Mutating a nanobody against a Paracholeplasma S24/S26 family peptidase

The starting design is this nanobody: DVQLVESGGGLVQPGGSLRLSCAASESLSSTDIIAWYRQGPGEQRELVAVISNSGRTKYADSVKGRFTISRDNAKNMVYLLMSNLRPEDTAVYYCNRYNDGPWGQGTQVTVSS

It sits against a helix and a neighboring strand of its target, a Paracholeplasma S24/S26 family peptidase: MLKTIIDNDTFFEVVKTELAHNKTVSFKVKGQSMWPFYHDGLTTVLVSSATSLKKYDVVLANYQGKVILHRIIQIQGDSITLRGDATFRKEVVSVKEVFAKVVEHQTKKTIPSNQIRYRFKVWLWVHNPLRKPFIRLRSIK

Computed backbone of the complex, before any changes:
């Protein structure tokens, strides 16, 4: 079981400063919202600045006073719609609120975000008619 | 898994100084952010200071101006220099990567009044 300190503001201020200087940052994912691709306490993500955002990128964004790590499911001009891979609710934010994107993740092996096989698996998951049943079955167990 | 071991705690009088050390069992990545946390008697663990690999820092308001976090990447060490210590700084101090587990044993700092 992972334990974390709740003060996210101090951490993410350092993250934003690193990204403004063209550095990358890694950290371990907490929470269940990005299952099946990210696993709570096991997956490490590497993030970079939020440039050249594409549909299905995973991003850090400010949403309702908190930082969330969710997938872009729609981009319309200055408006970006996010959703966790294992959640049902959508979050709509301005592009200004997106400050980082995931460029790779590692649970067992390192998977770049631009890997074609990974992006195809994401597409299959997002369009899977059994997605909601799978999420519900996992939450029971 | 990187393990982080804390040391350098002790008993110190108010207004005194102490330097804590955090030794990493493996080389820290250039992308890792390391933090010092503390947990006082009956309190929840709180983040005290954060340092990036490039040396950028942020501090909790309660210690700003008194504590300095630093790192020596060649030695895989992170330090917390605590100055002008107060009884309220009495706690077990831990270092860890953000959101990582498990926690080490920590190092006890006691500021006697």
């Amino acid at each position: 079981m992972l334990k974390t300190i709740i003060d996210n503001d101090t951490f993410f201020e350092v993250v934003k400063t690193e990204l403004a200087h063209n550095k990358t940052v890694s950290f371990k994912v907490k929470g269940q919202s990005m299952w099946p691709f990210y696993h709570d306490g096991l997956t490490t993500v590497l993030v970079s600045s939020a440039t050249s955002l594409k549909k299905y990128d995973v991003v850090l964004a400010n949403y309702q006073g908190k930082v969330i790590l969710h997938r872009i499911i729609q981009i319309q001009g200055d408006s970006i719609t996010l959703r966790g891979d294992a959640t049902f609710r959508k979050e709509v934010v301005s592009v200004k609120e997106v400050f980082a994107k995931v460029v790779e993740h590692q649970t067992k092996k390192t998977i770049p975000s631009n890997q074609i096989r990974y992006r195809f698996k994401v597409w299959l998951w997002v369009h899977n008619p059994l997605r909601k049943p799978f999420i519900r079955l996992r939450s029971i167990k | 898994d990187v393990q982080l071991v804390e040391s350098g705690g002790g008993l110190v009088q108010p207004g005194g100084s102490l330097r804590l050390s955090c030794a990493a069992s493996e080389s820290l990545s250039s992308t890792d952010i390391i933090a010092w946390y503390r947990q006082g008697p009956g309190e929840q663990r709180e983040l005290v200071a954060v340092i990036s690999n490039s040396g950028r820092t942020k501090y909790a308001d309660s210690v700003k101006g008194r504590f300095t976090i630093s790192r020596d990447n060649a030695k895989n060490m992170v330090y917390l220099l605590m100055s002008n210590l107060r009884p309220e700084d009495t706690a077990v101090y831990y270092c860890n990567r953000y959101n990582d587990g498990p926690w080490g044993q920590g190092t006890q700092v006691t500021v006697s009044s």

Numbering runs sequentially along each chain, without an antibody scheme. All structures and binding outcomes here are computed rather than measured.

In the binder's CDR1, T31 pairs with the target strand at S26, while I33 rests on target F11, V14 and V25. CDR2 follows the helix, with S52, S54 and R56 gathered around target E18. CDR3 reaches target N8, F11 and K28. This design is the initial running best, and every mutation is in the binder.

What does R97S/N99T do in CDR3? R97 has no lasting contact, while N99 lies against target K28 and hydrogen-bonds to its backbone.

Result: The pair is predicted to destabilize the complex greatly. No reliable binding arrangement emerges, and neither mutation can be blamed alone.

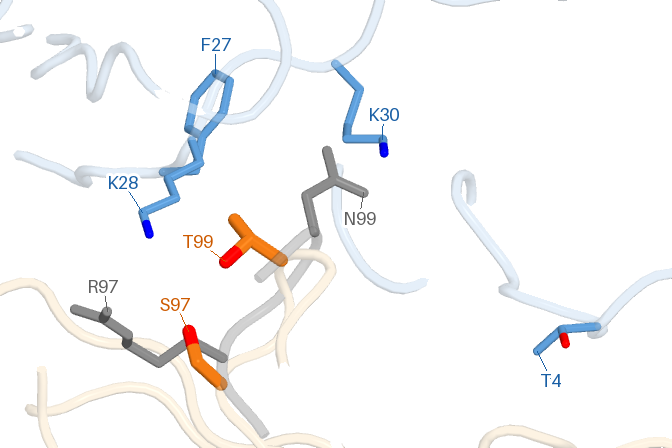
R97S/N99T near target F27, K28 and K30, with old side chains gray, new ones orange and target residues blue. Each close-up shows one of several predicted models, with close polar atoms joined by dashes; the text goes by what most predictions agree on, which may be fewer bonds.

D100 in CDR3 forms a salt bridge with target K28. How does D100I fare?

Result: It is predicted to weaken binding, and the binder's placement becomes uncertain. Isoleucine cannot pair with lysine's charge, which is the likely cost.

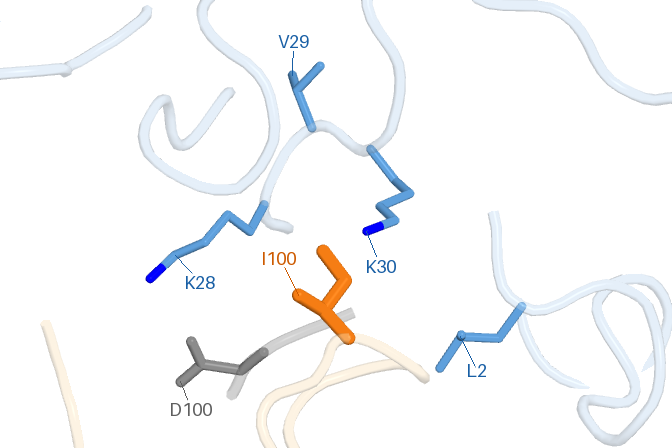
D100I beside target K28, V29 and K30.

R56 in CDR2 leans on target T17 and H21, hydrogen-bonds to H21 and forms a salt bridge with E18. What follows from R56H?

Result: The mutation is predicted to be beneficial and joins the running best. H56 keeps the packing and hydrogen-bonds to target E18. Elsewhere, I33 gains target V15 and D32 loses a hydrogen bond to target S26. A compact ring may fit this helix with less loss of flexibility than arginine.

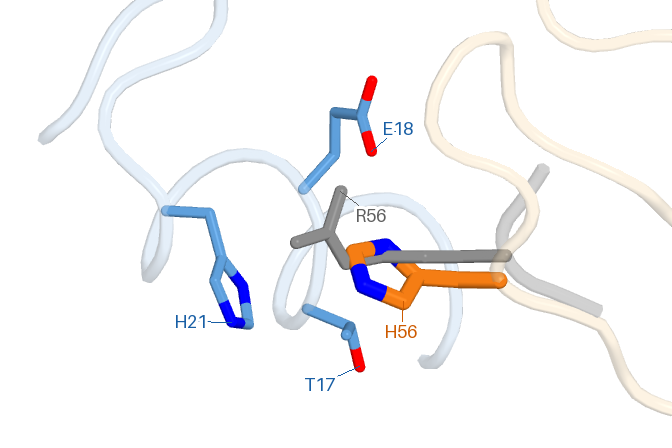
R56H with target T17, E18 and H21.

How does I33F/N99Y compare? I33 now touches target F11, V14, V15 and V25, and N99 contacts target K28 and K30.

Result: This design is predicted to be strongly deleterious and cannot be placed with confidence. Two added rings may crowd the interface.

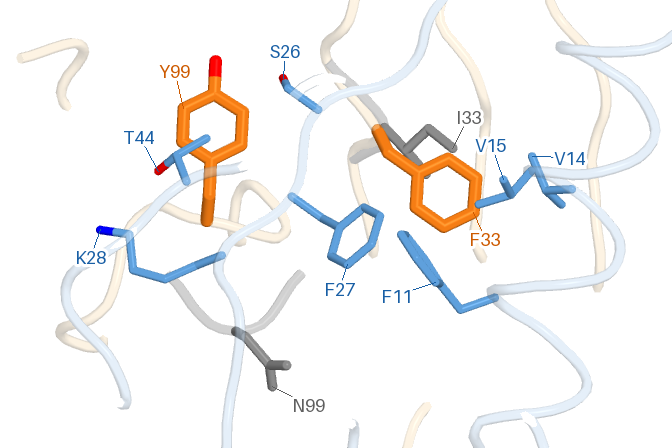
I33F/N99Y overlaid on the earlier pose, near target F11, V14 and K28.

What about S30Y/I33R in CDR1? S30 only grazes target E18 and T24, whereas I33 occupies the hydrophobic patch around target F11.

Result: Binding is predicted to weaken sharply, with no dependable structure to inspect. Burying a charge among nonpolar residues is a plausible cause, though S30Y may contribute.

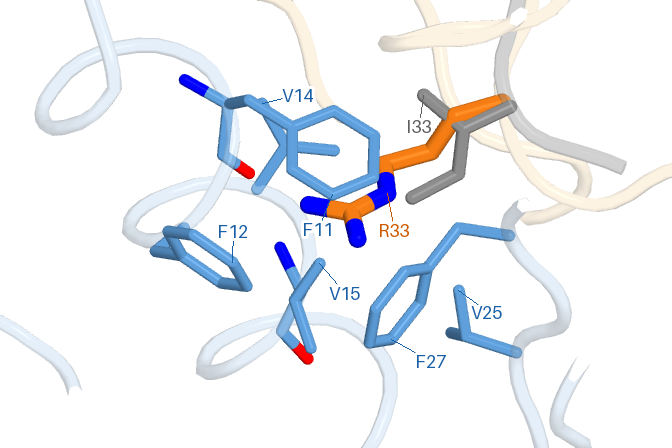
I33R overlaid on the earlier pose, among target F11, V14, V15 and V25.

D100S puts a small polar residue in place of the aspartate paired with target K28. What is the effect?

Result: It is predicted to destabilize the complex. S100 makes no persistent contact. Since both serine and isoleucine fall short, the negative charge probably matters.

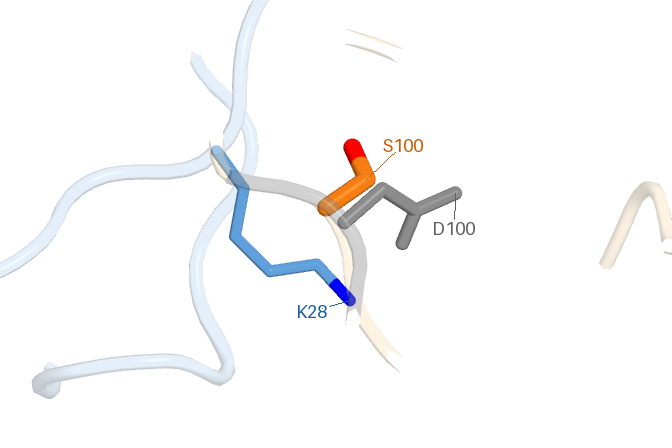
D100S with target K28.

T31 nestles against target T24, V25, S26 and L46, hydrogen-bonding to S26 through both backbone and side chain. What does T31V change?

Result: The mutation is predicted to be deleterious. The binder shifts, leaving V31 without stable contacts. D32 engages target V25 and S26, and I33 loses target V15. Valine has nearly threonine's shape, which points to the missing hydroxyl.

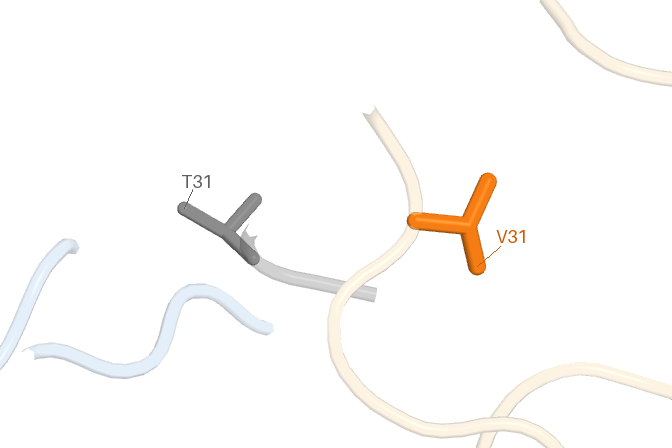
T31V, with the previous binder superimposed on the new pose.

What happens with T31L/S52A? T31 holds the target strand, and S52 in CDR2 hydrogen-bonds to target E18.

Result: Together they are predicted to destabilize the complex severely, leaving its geometry in doubt. Removing a bonding hydroxyl from each of two loops may explain this.

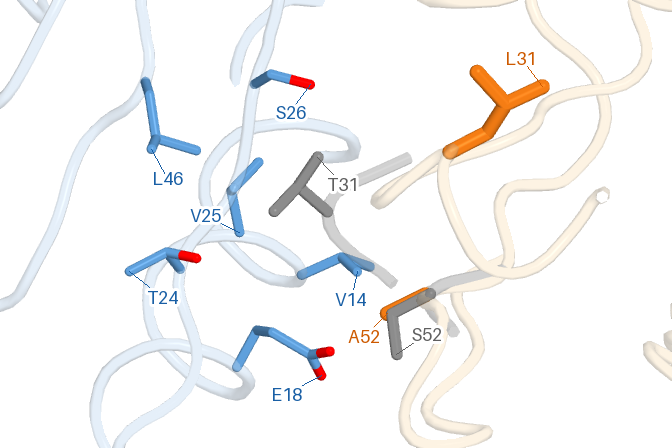
T31L/S52A overlaid on the earlier pose, near target E18, V25 and S26.

T57 in CDR2 merely brushes target V14. How does T57S, which removes a methyl group, perform?

Result: It is predicted to strengthen binding, so the running best becomes R56H/T57S. S57 still only brushes target V14, while Y98 in CDR3 picks up target I6. The local contacts do not explain the gain.

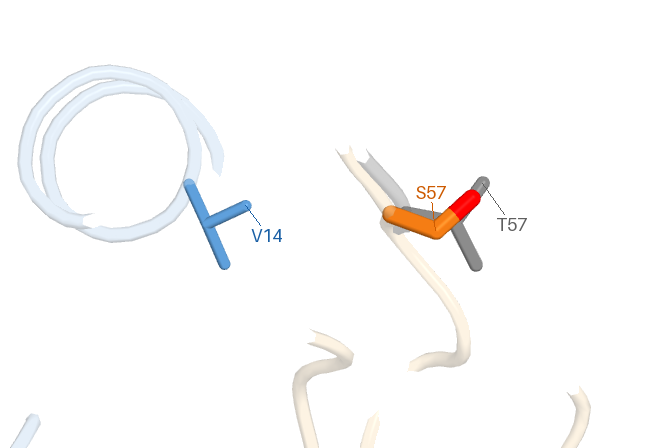
T57S beside target V14.

In the running best, I33 rests on target F11 and V25. What does I33F do alone?

Result: Binding is predicted to weaken. F33 additionally reaches target V14, V15 and E18, and new hydrogen bonds join D32 to target S26 and S54 to target K23. However, T31 loses its backbone pairing with target S26 and its packing on T24 and V25. The ring seems to gain contacts at the expense of a more valuable strand pairing.

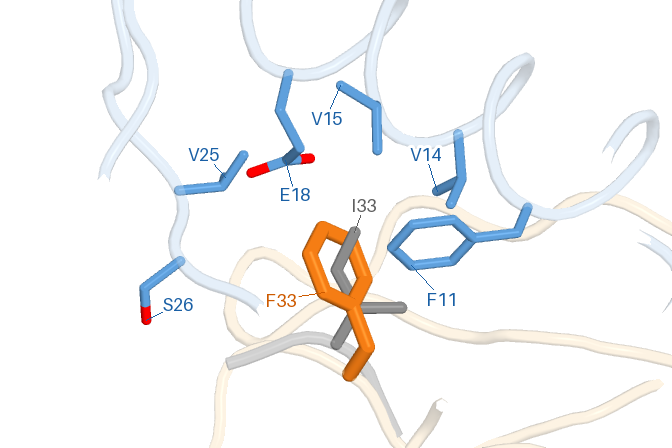
I33F among target F11, V14, V15, E18 and V25.

S54 in CDR2 hydrogen-bonds to target E18. What comes of S54Y?

Result: The change is predicted to be deleterious. Y54 lies against target K23 instead, and N99 gains packing on target K28. These contacts probably do not repay the lost bond to the glutamate.

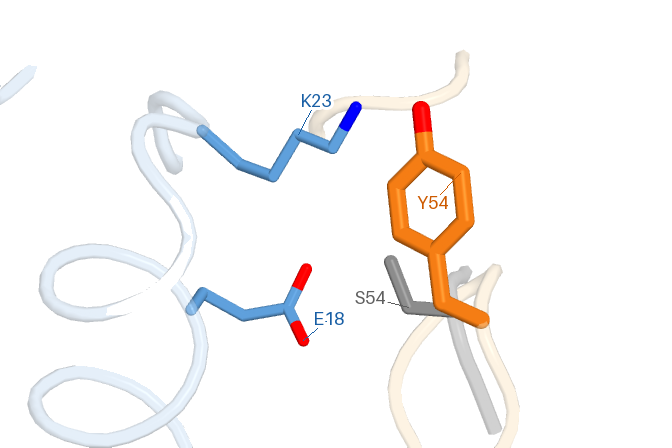
S54Y with target E18 and K23.

S30 in CDR1 skims target T24, and Y59 in CDR2 skims target T10. How does S30Q/Y59K fare?

Result: The pair is predicted to be neutral and is not carried forward. Both new residues stay peripheral, which may explain the tolerance, although K58 loses contact with target V14.

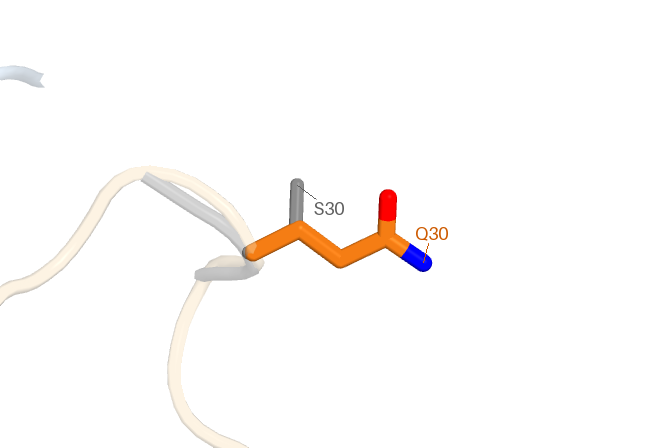
S30Q in the binder.

What does S57K/N99V do? S57 lightly touches target V14, while N99 lies against target K30 and hydrogen-bonds to it through the binder's backbone.

Result: This design is predicted to weaken binding greatly. K57 stays marginal, but V99 settles on target I6, F11 and F12 as the binder shifts. Y98 leaves target I6 and F11 for K28, which also pairs with binder D1. Valine may displace Y98 from the hydrophobic surface, though its effect is not isolated.

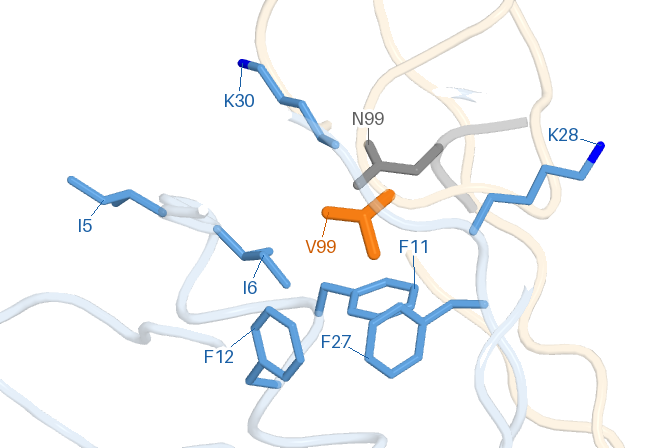
N99V near target I6, F11, F12 and K28.

And I33H/S52Q? I33 contacts target F11 and V25, and S52 touches and hydrogen-bonds to target E18.

Result: The complex is predicted to be strongly destabilized, and no trustworthy pose is found. Histidine may be too polar or bulky for the patch, and glutamine too long for serine's place.

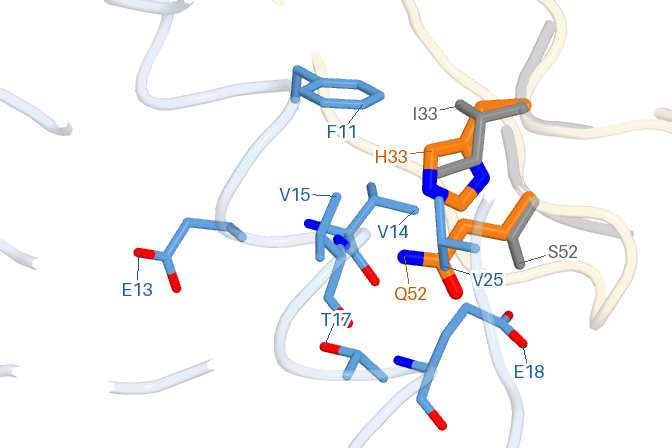
I33H/S52Q overlaid on the earlier pose, near target F11, V14, E18 and V25.

K58 in CDR2 stretches along target T10, E13 and V14, while G101 in CDR3 has no regular contact. What is the effect of K58G/G101T?

Result: The pair is predicted to stabilize the complex, and both enter the running best. G58 hardly meets the target, and T101 makes no lasting contact. The Y59 backbone now hydrogen-bonds to target T10, N99 gains packing on target K28, and Y98 loses target I6. Removing the lysine may let the backbone approach the helix, but the credit cannot be divided.

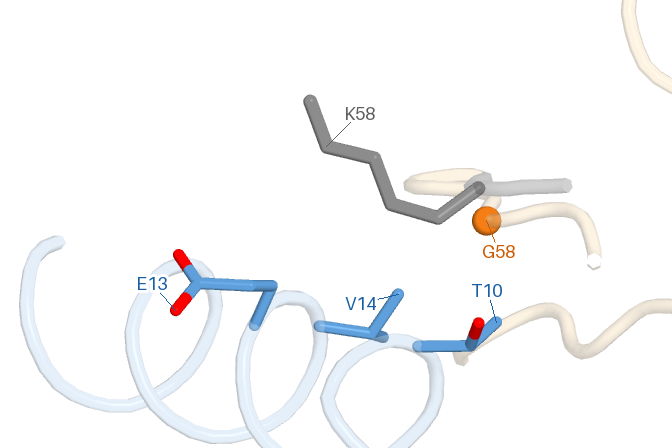
K58G beside target T10, E13 and V14.

How does T31A/Y98D compare? T31 bonds to target S26 and touches T24, V25 and L46, while Y98 covers target F11.

Result: It is predicted to be deleterious. A31 retains the backbone pairing with target S26 but lacks the side-chain bond. D98 touches target F27 instead of F11, and N99 loses target K28 and K30. Losing either the hydroxyl or the aromatic ring could be responsible.

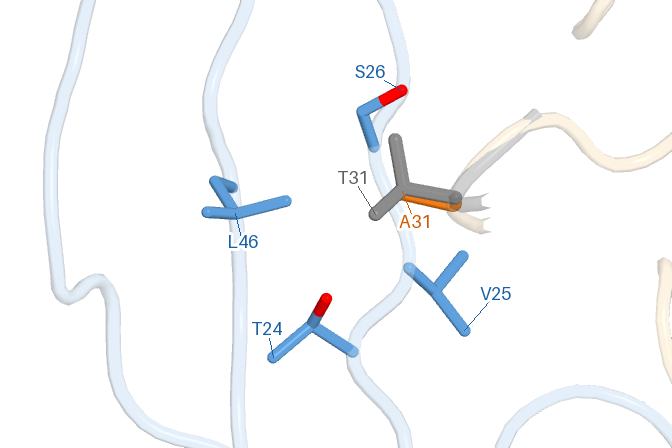
T31A with target T24, V25, S26 and L46.

The best design overall is R56H/T57S/K58G/G101T, which has a confidently modelled interface and is predicted to bind much more strongly than the start: DVQLVESGGGLVQPGGSLRLSCAASESLSSTDIIAWYRQGPGEQRELVAVISNSGHSGYADSVKGRFTISRDNAKNMVYLLMSNLRPEDTAVYYCNRYNDTPWGQGTQVTVSS

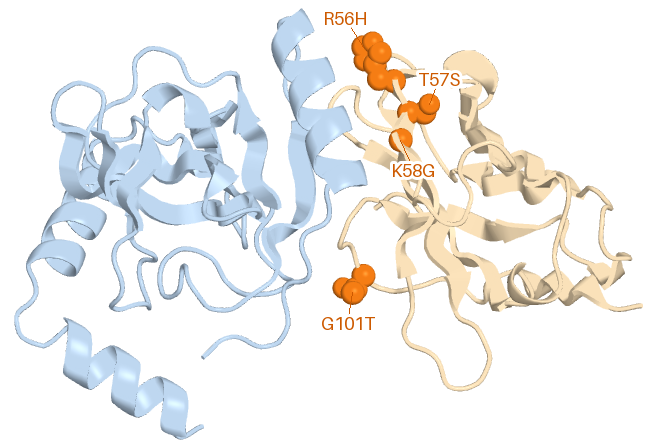
The whole complex, with the target pale blue, the binder pale orange and the mutated side chains as orange spheres.

Against this target, the predictions favor threonine at binder position 31, whose backbone and hydroxyl both bond to target S26, and a moderately sized hydrophobic isoleucine at 33 against target F11 and V25. Around target E18 they favor compact hydrogen-bonding residues: S52, S54 and H56. Small residues suit 57 and 58, although G58 is seen only together with T101. In CDR3, the favored design keeps aromatic Y98 on target F11, polar N99 at the backbone of target K28, and acidic D100 by that lysine's charge.

The predictions argue against removing the hydroxyl at 31 or the charge at 100, and against large rings at 33 or 54. Polar residues at 33 and replacements at 52, 98 or 99 also look unfavorable, though that evidence comes only from paired mutations.